# Side-chain swaps in a nanobody against phosphinothricin acetyltransferase

Target, phosphinothricin acetyltransferase from the Terrabacteria group: MKYTFERLQKQHWPEVKEIYEMGIETEIATFETKAPSWEIWSATHDLICRLVALEVETNEVLGWAAISPVSNRAVYDGVGETSIYIRGDIRGQGLGTALLKELIAVTEKEGYWMLQAGIFPENRNSIKIHEGAGFRKVGTRERIGQLNGVWRDVELFERRSDVAGV

Starting nanobody, numbered sequentially like the target: QVQLQESGGGLVQAGGSLRLSCAASGTISKYIFHGWYRQAPGKERELVAGIDRHDYTDYADSVKGRFTISRDNAKNTVYLQMNSLKPEDTAVYYCAVVSVEFGVPPEFYIYWGQGTQVTVSS

In silico complex, binder last:
């Protein structure tokens, strides 16, 4: 399988939304219960640090990754939270780690010195992807929220850049 | 609670210019994202121009080269300079800002102004 990475743009949204909805349906990827509109999603994610992986021959969206801010405080301007979603029929082929590494590279160019991820313990594929990209587990946030009436733990992962904020 | 005060709308002839202003209340010197959106009758609201906390900008294709978004952090104010206006630019223009809040779904990070009418006569 051959793929390329591009900045996520509005024309990609229908396929990005489908992949996001498939992730929501697993109930192990996010606390969200439905995908937002393009207008909401685009306003709440970094304008530059947003990527799609495209299959070279078909131009189909295979996955997406993006950064959202973690705080309004200026002292945390270089801190972002990752989202990464891979189309269900192609998982396990190394794309997730490659896409996350590309996102990291883009975020470092844009001055992000710290990336964080909150991952359900049940989402072992996401944990593997993040650890493979150099994230470390900081700890477990016990029963921090409910998804459909069920309390969920969230594992906090982070990656400190060696090149931004040095 | 963020409150937005929009100003600068009105009636203008085609080819003219307007400058919209959006003052945001609060102590945050830069919101995550400031955007100008517009909605014409019978149409969906669309992003016209946005500026993020890192000063990157995004524009709708229909306004590129004619509209410019800018920010004055000292005044917590975002401006939309609208030049070479066309009748199809007629709409209600809404200011929006994004502010992260723990425990709140992302759709509630966005705060909307009440809107200001822009009417471009031919």
């Amino acid at each position: 399988m051959k793929y390329t990475f591009e900045r996520l743009q509005k024309q990609h949204w229908p396929e990005v939304k489908e992949i996001y909805e498939m992730g929501i349906e697993t109930e192990i990827a996010t606390f969200e219960t439905k995908a937002p509109s393009w207008e909401i999603w685009s306003a709440t994610h970094d304008l530059i640090c947003r990527l799609v992986a495209l299959e070279v021959e078909t131009n189909e969206v295979l996955g997406w990754a993006a950064i959202s801010p973690v705080s309004n405080r200026a002292v945390y301007d270089g801190v972002g939270e990752t989202s990464i979603y891979i189309r269900g029929d192609i998982r396990g082929q190394g794309l997730g780690t490659a896409l996350l590494k590309e996102l990291i590279a883009v975020t470092e160019k844009e001055g992000y010195w710290m990336l964080q991820a909150g991952i359900f313990p049940e989402n072992r594929n996401s944990i593997k992807i993040h650890e493979g990209a150099g994230f470390r587990k900081v700890g477990t946030r016990e029963r921090i929220g409910q998804l459909n009436g069920v309390w969920r733990d969230v594992e906090l992962f982070e990656r400190r850049s060696d090149v931004a904020g040095v | 609670q963020v409150q937005l005060q929009e100003s600068g709308g009105g009636l203008v002839q085609a080819g003219g210019s307007l400058r919209l202003s959006c003052a945001a209340s609060g102590t945050i010197s830069k919101y995550i994202f400031h955007g100008w959106y517009r909605q014409a009758p019978g149409k969906e609201r669309e992003l016209v121009a946005g500026i993020d906390r890192h000063d990157y900008t995004d524009y709708a294709d229909s306004v590129k080269g004619r509209f410019t978004i800018s920010r004055d952090n000292a005044k917590n104010t975002v401006y939309l300079q609208m030049n070479s206006l066309k009748p199809e630019d007629t709409a209600v223009y809404y200011c929006a800002v994004v502010s992260v809040e723990f425990g709140v779904p992302p759709e509630f990070y966005i705060y909307w102004g009440q809107g200001t009418q822009v009417t471009v006569s031919s």

All structures and binding outcomes here were predicted by computer, and none was measured.

## T57->R + V100->P

The first variant paired T57->R in CDR2 with V100->P in CDR3 and ranked far worse than its parent, the starting nanobody. Proline extended the packing from target P69 to V70 and S71, while arginine lost threonine's faint contact with target L47. The binder shifted, and its Y56 lost a hydrogen bond to target E110. Either swap could have been responsible, and neither was kept.

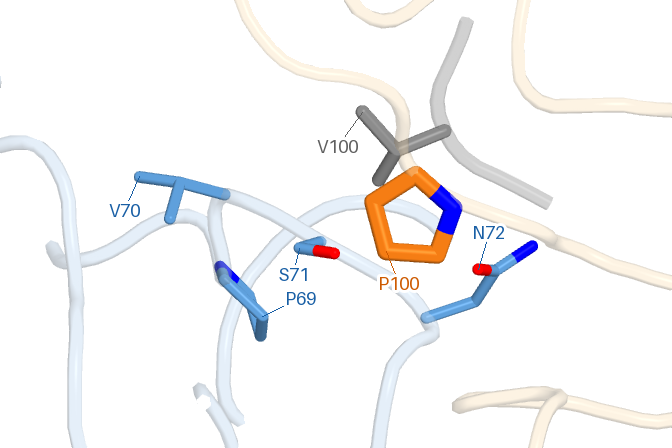
V100->P beside target P69, V70, S71 and N72, with the old side chain gray, the new one orange and target residues blue. The close-ups each come from a single predicted structure, whose polar contacts are dashed; a bond that most other predictions lack is treated as absent in the text.

## D58->N + F102->M

Combining D58->N in CDR2 with F102->M in CDR3 gave a predicted loss. Asparagine rested against target L47 as aspartate had, and methionine gave up only a marginal contact with target R141. These small differences did not explain the result. The parent stayed.

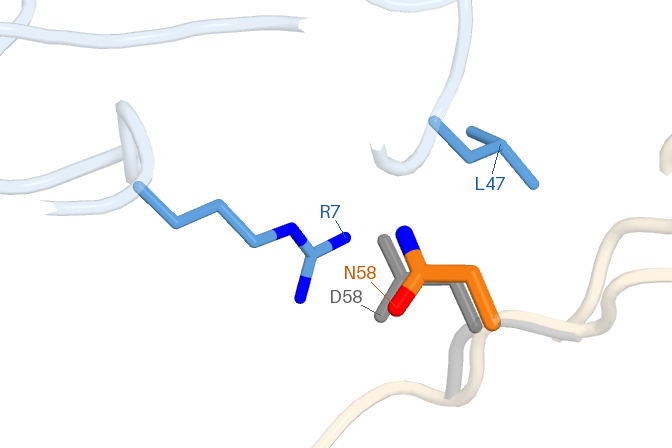
D58->N with target R7 and L47.

## K30->R + Y31->F

The CDR1 swaps K30->R + Y31->F were predicted to be beneficial, and this variant became the parent. Lysine had lacked a stable partner, whereas arginine hydrogen-bonded to the backbone of target N72, lay against A74 and formed a salt bridge with D77. Neither ring at binder position 31 engaged the target steadily. Arginine's longer reach was a plausible cause, although the pairing left the credit unresolved.

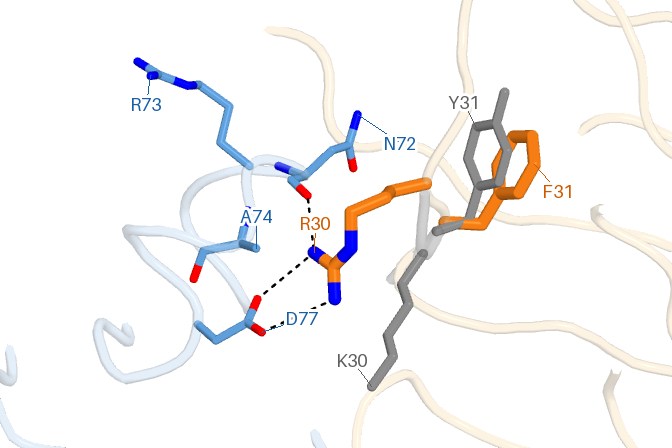
K30->R + Y31->F with target N72, R73, A74 and D77.

## D52->P + Y56->L

In CDR2, D52->P + Y56->L brought a large predicted loss and was discarded. Proline removed a negative charge near target D46 but loosened the contact with L47. Leucine only grazed target I48, where tyrosine had packed against I48 and E110 and hydrogen-bonded to the latter. Any relief of charge repulsion was apparently outweighed.

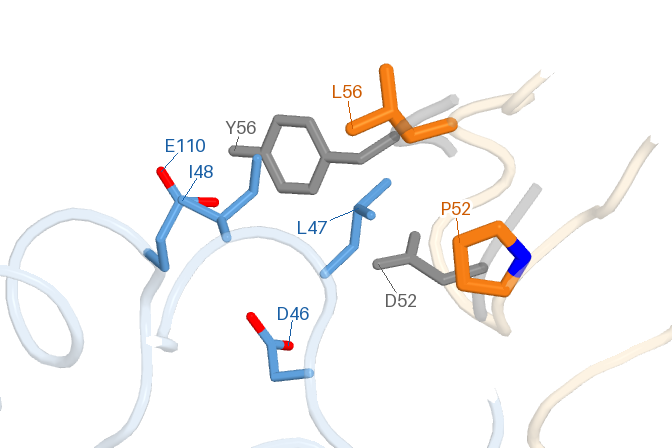
D52->P + Y56->L with target D46, L47, I48 and E110.

## V100->A

The single CDR3 swap V100->A ranked better and was carried forward. Alanine retained the hydrogen bond from its backbone to target N72, added one between the two backbones and settled against S71. Nearby, binder F102 gained a main-chain hydrogen bond with target V70 and packing against V70 and Y76. Removing valine's branch next to the backbone may have let the loop fit more closely.

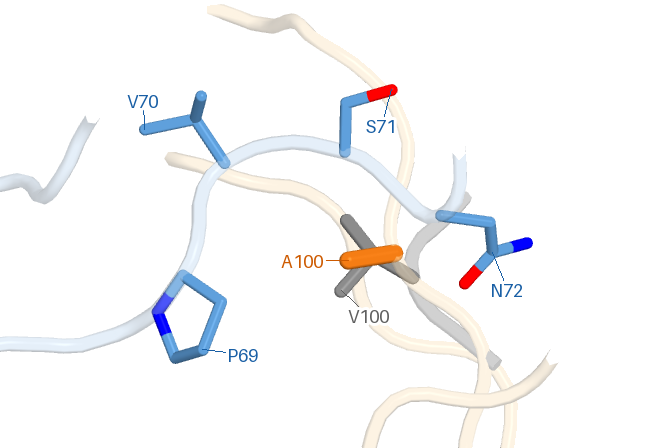
V100->A with target P69, V70, S71 and N72.

## S99->R + I110->G

S99->R + I110->G, both in CDR3, was computed to be unfavorable, so the parent stood. Arginine only brushed target N72, as serine had, while glycine lost isoleucine's contact with target I40. Binder V104 and P106 also left target R141 and E81, respectively. Lost hydrophobic packing and a more flexible loop could have contributed.

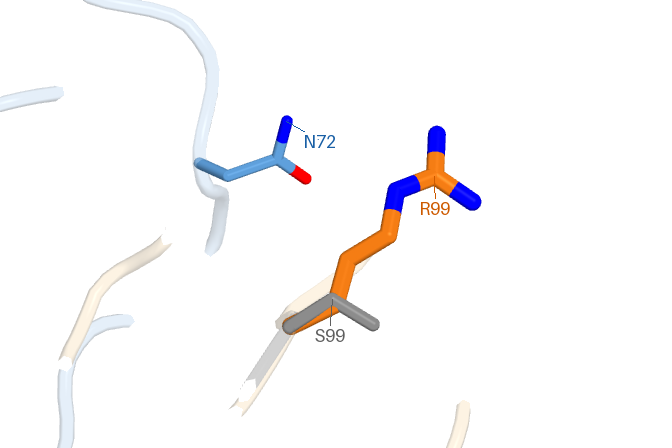
S99->R with target N72.

## A100->L

A100->L in CDR3 was predicted to be neutral, and alanine was retained. Leucine packed along target P69 through N72, but binder F102 lost its contacts with target V70 and Y76, suggesting an even trade. Small size alone therefore could not explain alanine's advantage over valine. Leucine, like alanine, lacks a branch at the first side-chain carbon.

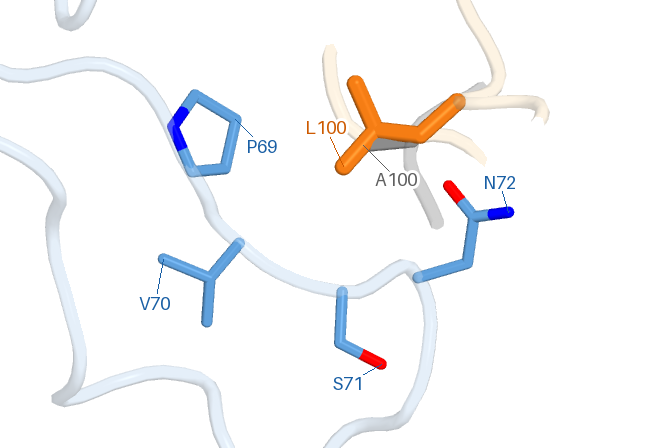
A100->L with target P69, V70, S71 and N72.

## R30->M

The CDR1 variant R30->M ranked about level with the parent and was not adopted. Methionine lost the salt bridge to target D77 and the packing against A74, though its backbone hydrogen-bonded to N72. Binder H54 gained a hydrogen bond to target D77, perhaps in compensation. The charge at position 30 thus appeared dispensable.

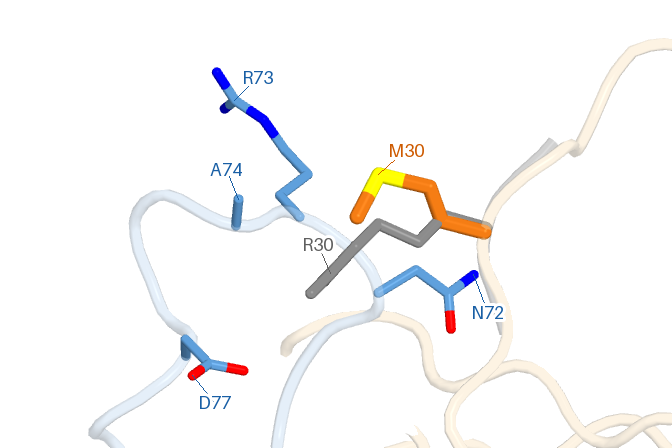
R30->M with target N72, R73, A74 and D77.

## R53->Y

R53->Y in CDR2 was predicted to be harmless but offered no gain, so arginine stayed. Tyrosine preserved the packing against target P69 and D77. It gave up the D77 salt bridge and hydrogen bonds to the S71 and D77 backbones, bonding instead to target Y112. A large side chain with a polar tip seemed sufficient here.

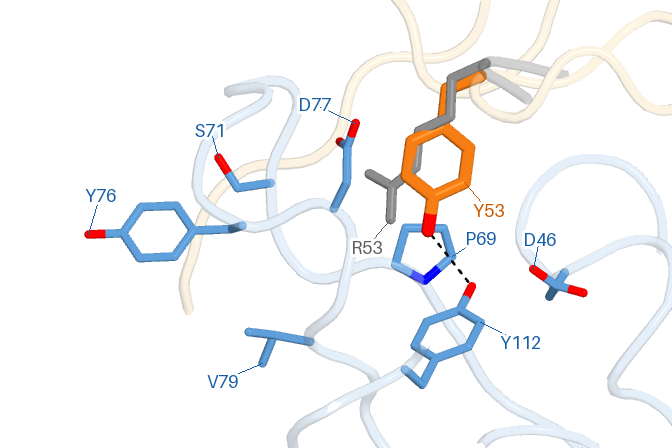
R53->Y among target residues including P69, S71, D77 and Y112.

## F33->N + S99->R

A large predicted loss followed F33->N in CDR1 with S99->R in CDR3, and both were dropped. Phenylalanine had covered target A43 and L47, whereas asparagine hydrogen-bonded to the backbones of A43 and H45. The new arginine packed against target N72, while binder R30 lost its contacts with target N72 and A74. Polar bonds may have been poor substitutes for hydrophobic burial, although S99->R could have shared the blame.

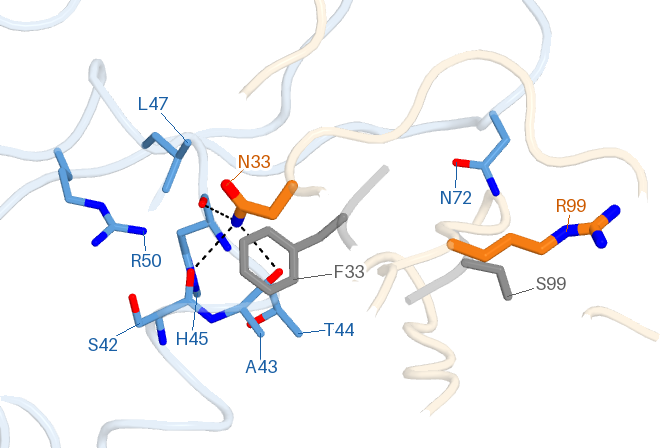
F33->N + S99->R among target residues including A43, H45, L47 and N72.

## R30->K + Y56->H

With R30->K in CDR1 and Y56->H in CDR2, the ranking hardly changed and the parent remained. Lysine kept the salt bridge to target D77 but not arginine's other contacts. Histidine still lay against target I48 and hydrogen-bonded to E110, suggesting that another ring bearing a hydrogen-bond donor could do tyrosine's job.

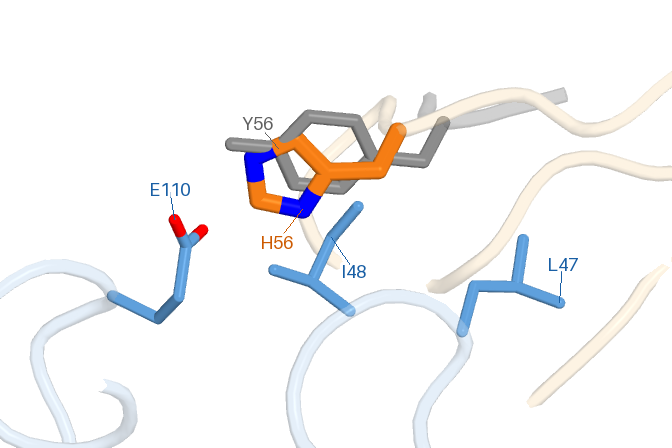
Y56->H with target L47, I48 and E110.

## F31->Y + H54->R

F31->Y in CDR1 with H54->R in CDR2 produced a predicted gain and became the parent. Histidine had only skimmed target D46, D77 and Y112, while the longer arginine reached a hydrogen bond with the E110 backbone. The restored tyrosine, like phenylalanine, scarcely met target N72. In CDR3, the G103 backbone gained a hydrogen bond to target Q116, and V104 moved from target R141 to L156. The contacts pointed toward arginine, but no variant isolated it.

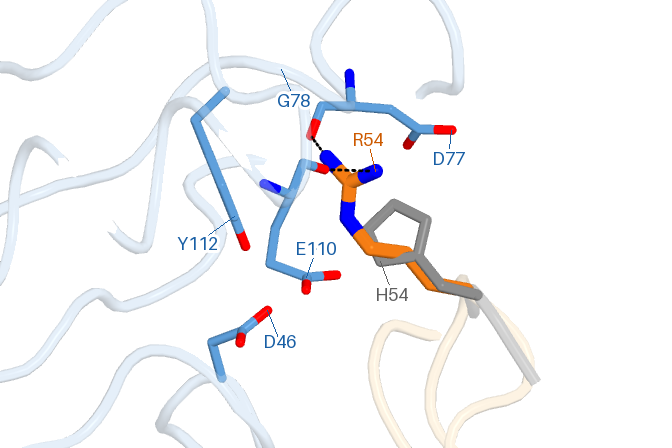
H54->R with target D46, D77, G78, E110 and Y112.

## V104->T + I110->F

The CDR3 pair V104->T + I110->F was computed to be neutral and was not carried forward. Threonine exchanged hydrophobic contact with target L156 for a hydrogen bond to R141. Phenylalanine spread along the target helix from I40 to A43 and T44. Either both swaps mattered little or their effects canceled.

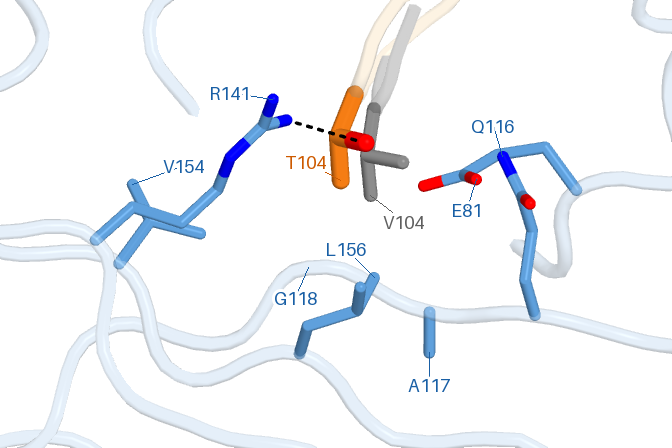
V104->T among target residues including Q116, R141 and L156.

## F102->W + I110->F

F102->W + I110->F in CDR3 was predicted to be deleterious, leaving the parent in place. Tryptophan kept the contacts with target V70 and Y76 and added V79, while F110 again covered more of the target helix. However, binder G103, V104 and P106 lost their respective contacts with target Q116, L156 and V70. The extra bulk may have displaced the intervening loop.

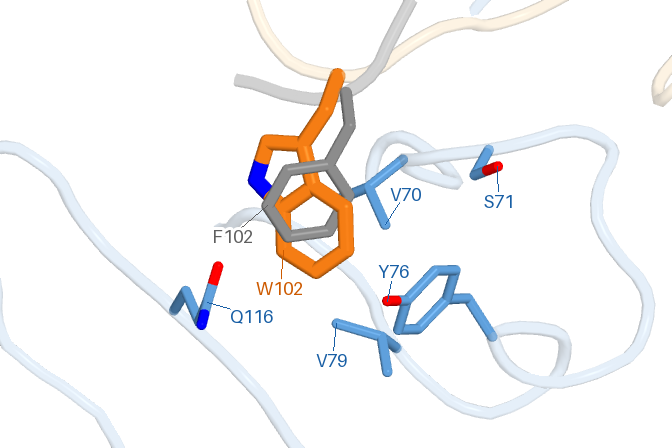
F102->W with target V70, S71, Y76, V79 and Q116.

## I32->Q + D58->V

The variant with I32->Q in CDR1 and D58->V in CDR2 ranked worse and was set aside. Glutamine stayed against target P69, adding contact with N72 and a hydrogen bond to the S71 backbone. Valine largely withdrew from target L47. Binder A100 and G103 lost hydrogen bonds to target N72 and Q116, and binder V104 left target L156, so losses elsewhere may have outweighed glutamine's additions.

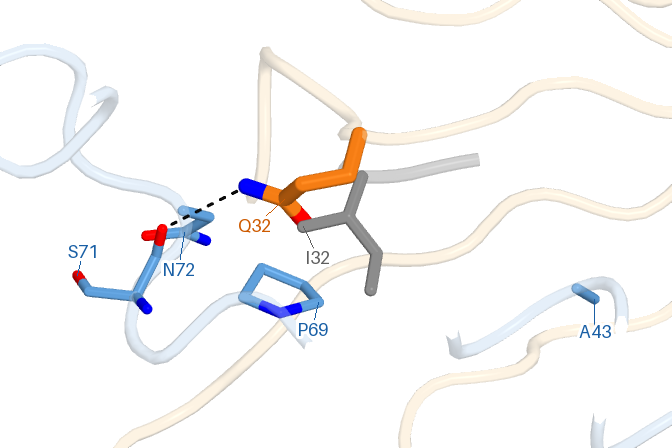
I32->Q with target A43, P69, S71 and N72.

## F33->I + Y56->F

F33->I in CDR1 with Y56->F in CDR2 was predicted to be very harmful, and neither was kept. Isoleucine, although hydrophobic, failed to reproduce the ring's packing against target A43 and L47. Phenylalanine at 56 still met target I48 but lacked the hydroxyl that had bonded to E110. Each seemingly conservative swap removed a distinct interaction, and their costs could not be separated.

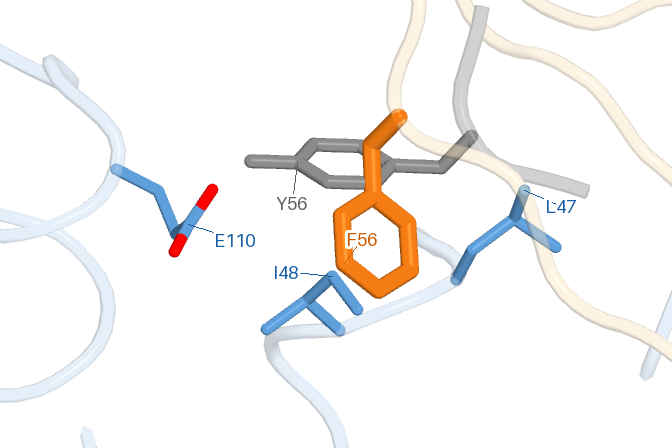
Y56->F with target L47, I48 and E110.

## The design with K30->R + H54->R + V100->A

The best design carried K30->R + H54->R + V100->A, with position 31 back at tyrosine. It ranked far better than the starting nanobody, and its interface was predicted with confidence.

Final sequence: QVQLQESGGGLVQAGGSLRLSCAASGTISRYIFHGWYRQAPGKERELVAGIDRRDYTDYADSVKGRFTISRDNAKNTVYLQMNSLKPEDTAVYYCAVVSAEFGVPPEFYIYWGQGTQVTVSS

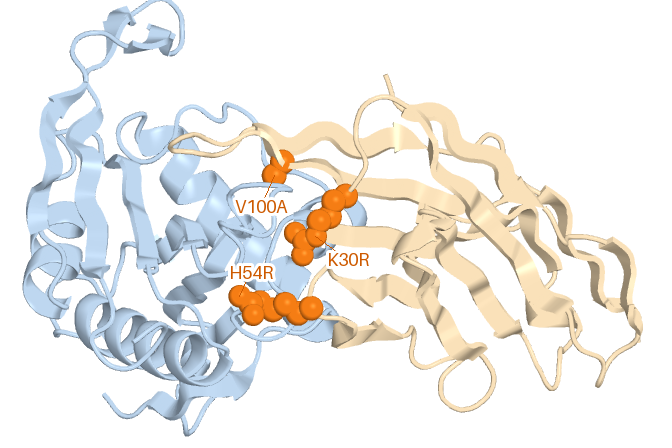
The final complex, with the target pale blue, the binder pale orange and the side chains from K30->R + H54->R + V100->A as orange spheres.

## What the predictions favored

The predictions favored an aromatic ring at binder position 33, over target A43 and L47, and a ring with a hydrogen-bond donor at 56, against target I48 and E110. Every variant lacking either feature ranked far worse, though each carried a second swap. Arginines at binder positions 30 and 54 arrived in favorable pairs, yet the salt bridge to target D77 from either 30 or 53 could be given up singly.

In CDR3, the predictions favored alanine, or equally leucine, at 100, with its backbone bonded to target N72. The best design also placed F102 against target V70 and Y76, and I110 against target I40. Proline at binder position 52 or 100, arginine at 99, glycine at 110 and replacements of I32, D58 or F102 appeared only in unfavorable pairs, making them choices to avoid provisionally. Extra contacts at one residue did not reliably bring a predicted gain, especially when neighboring residues lost theirs.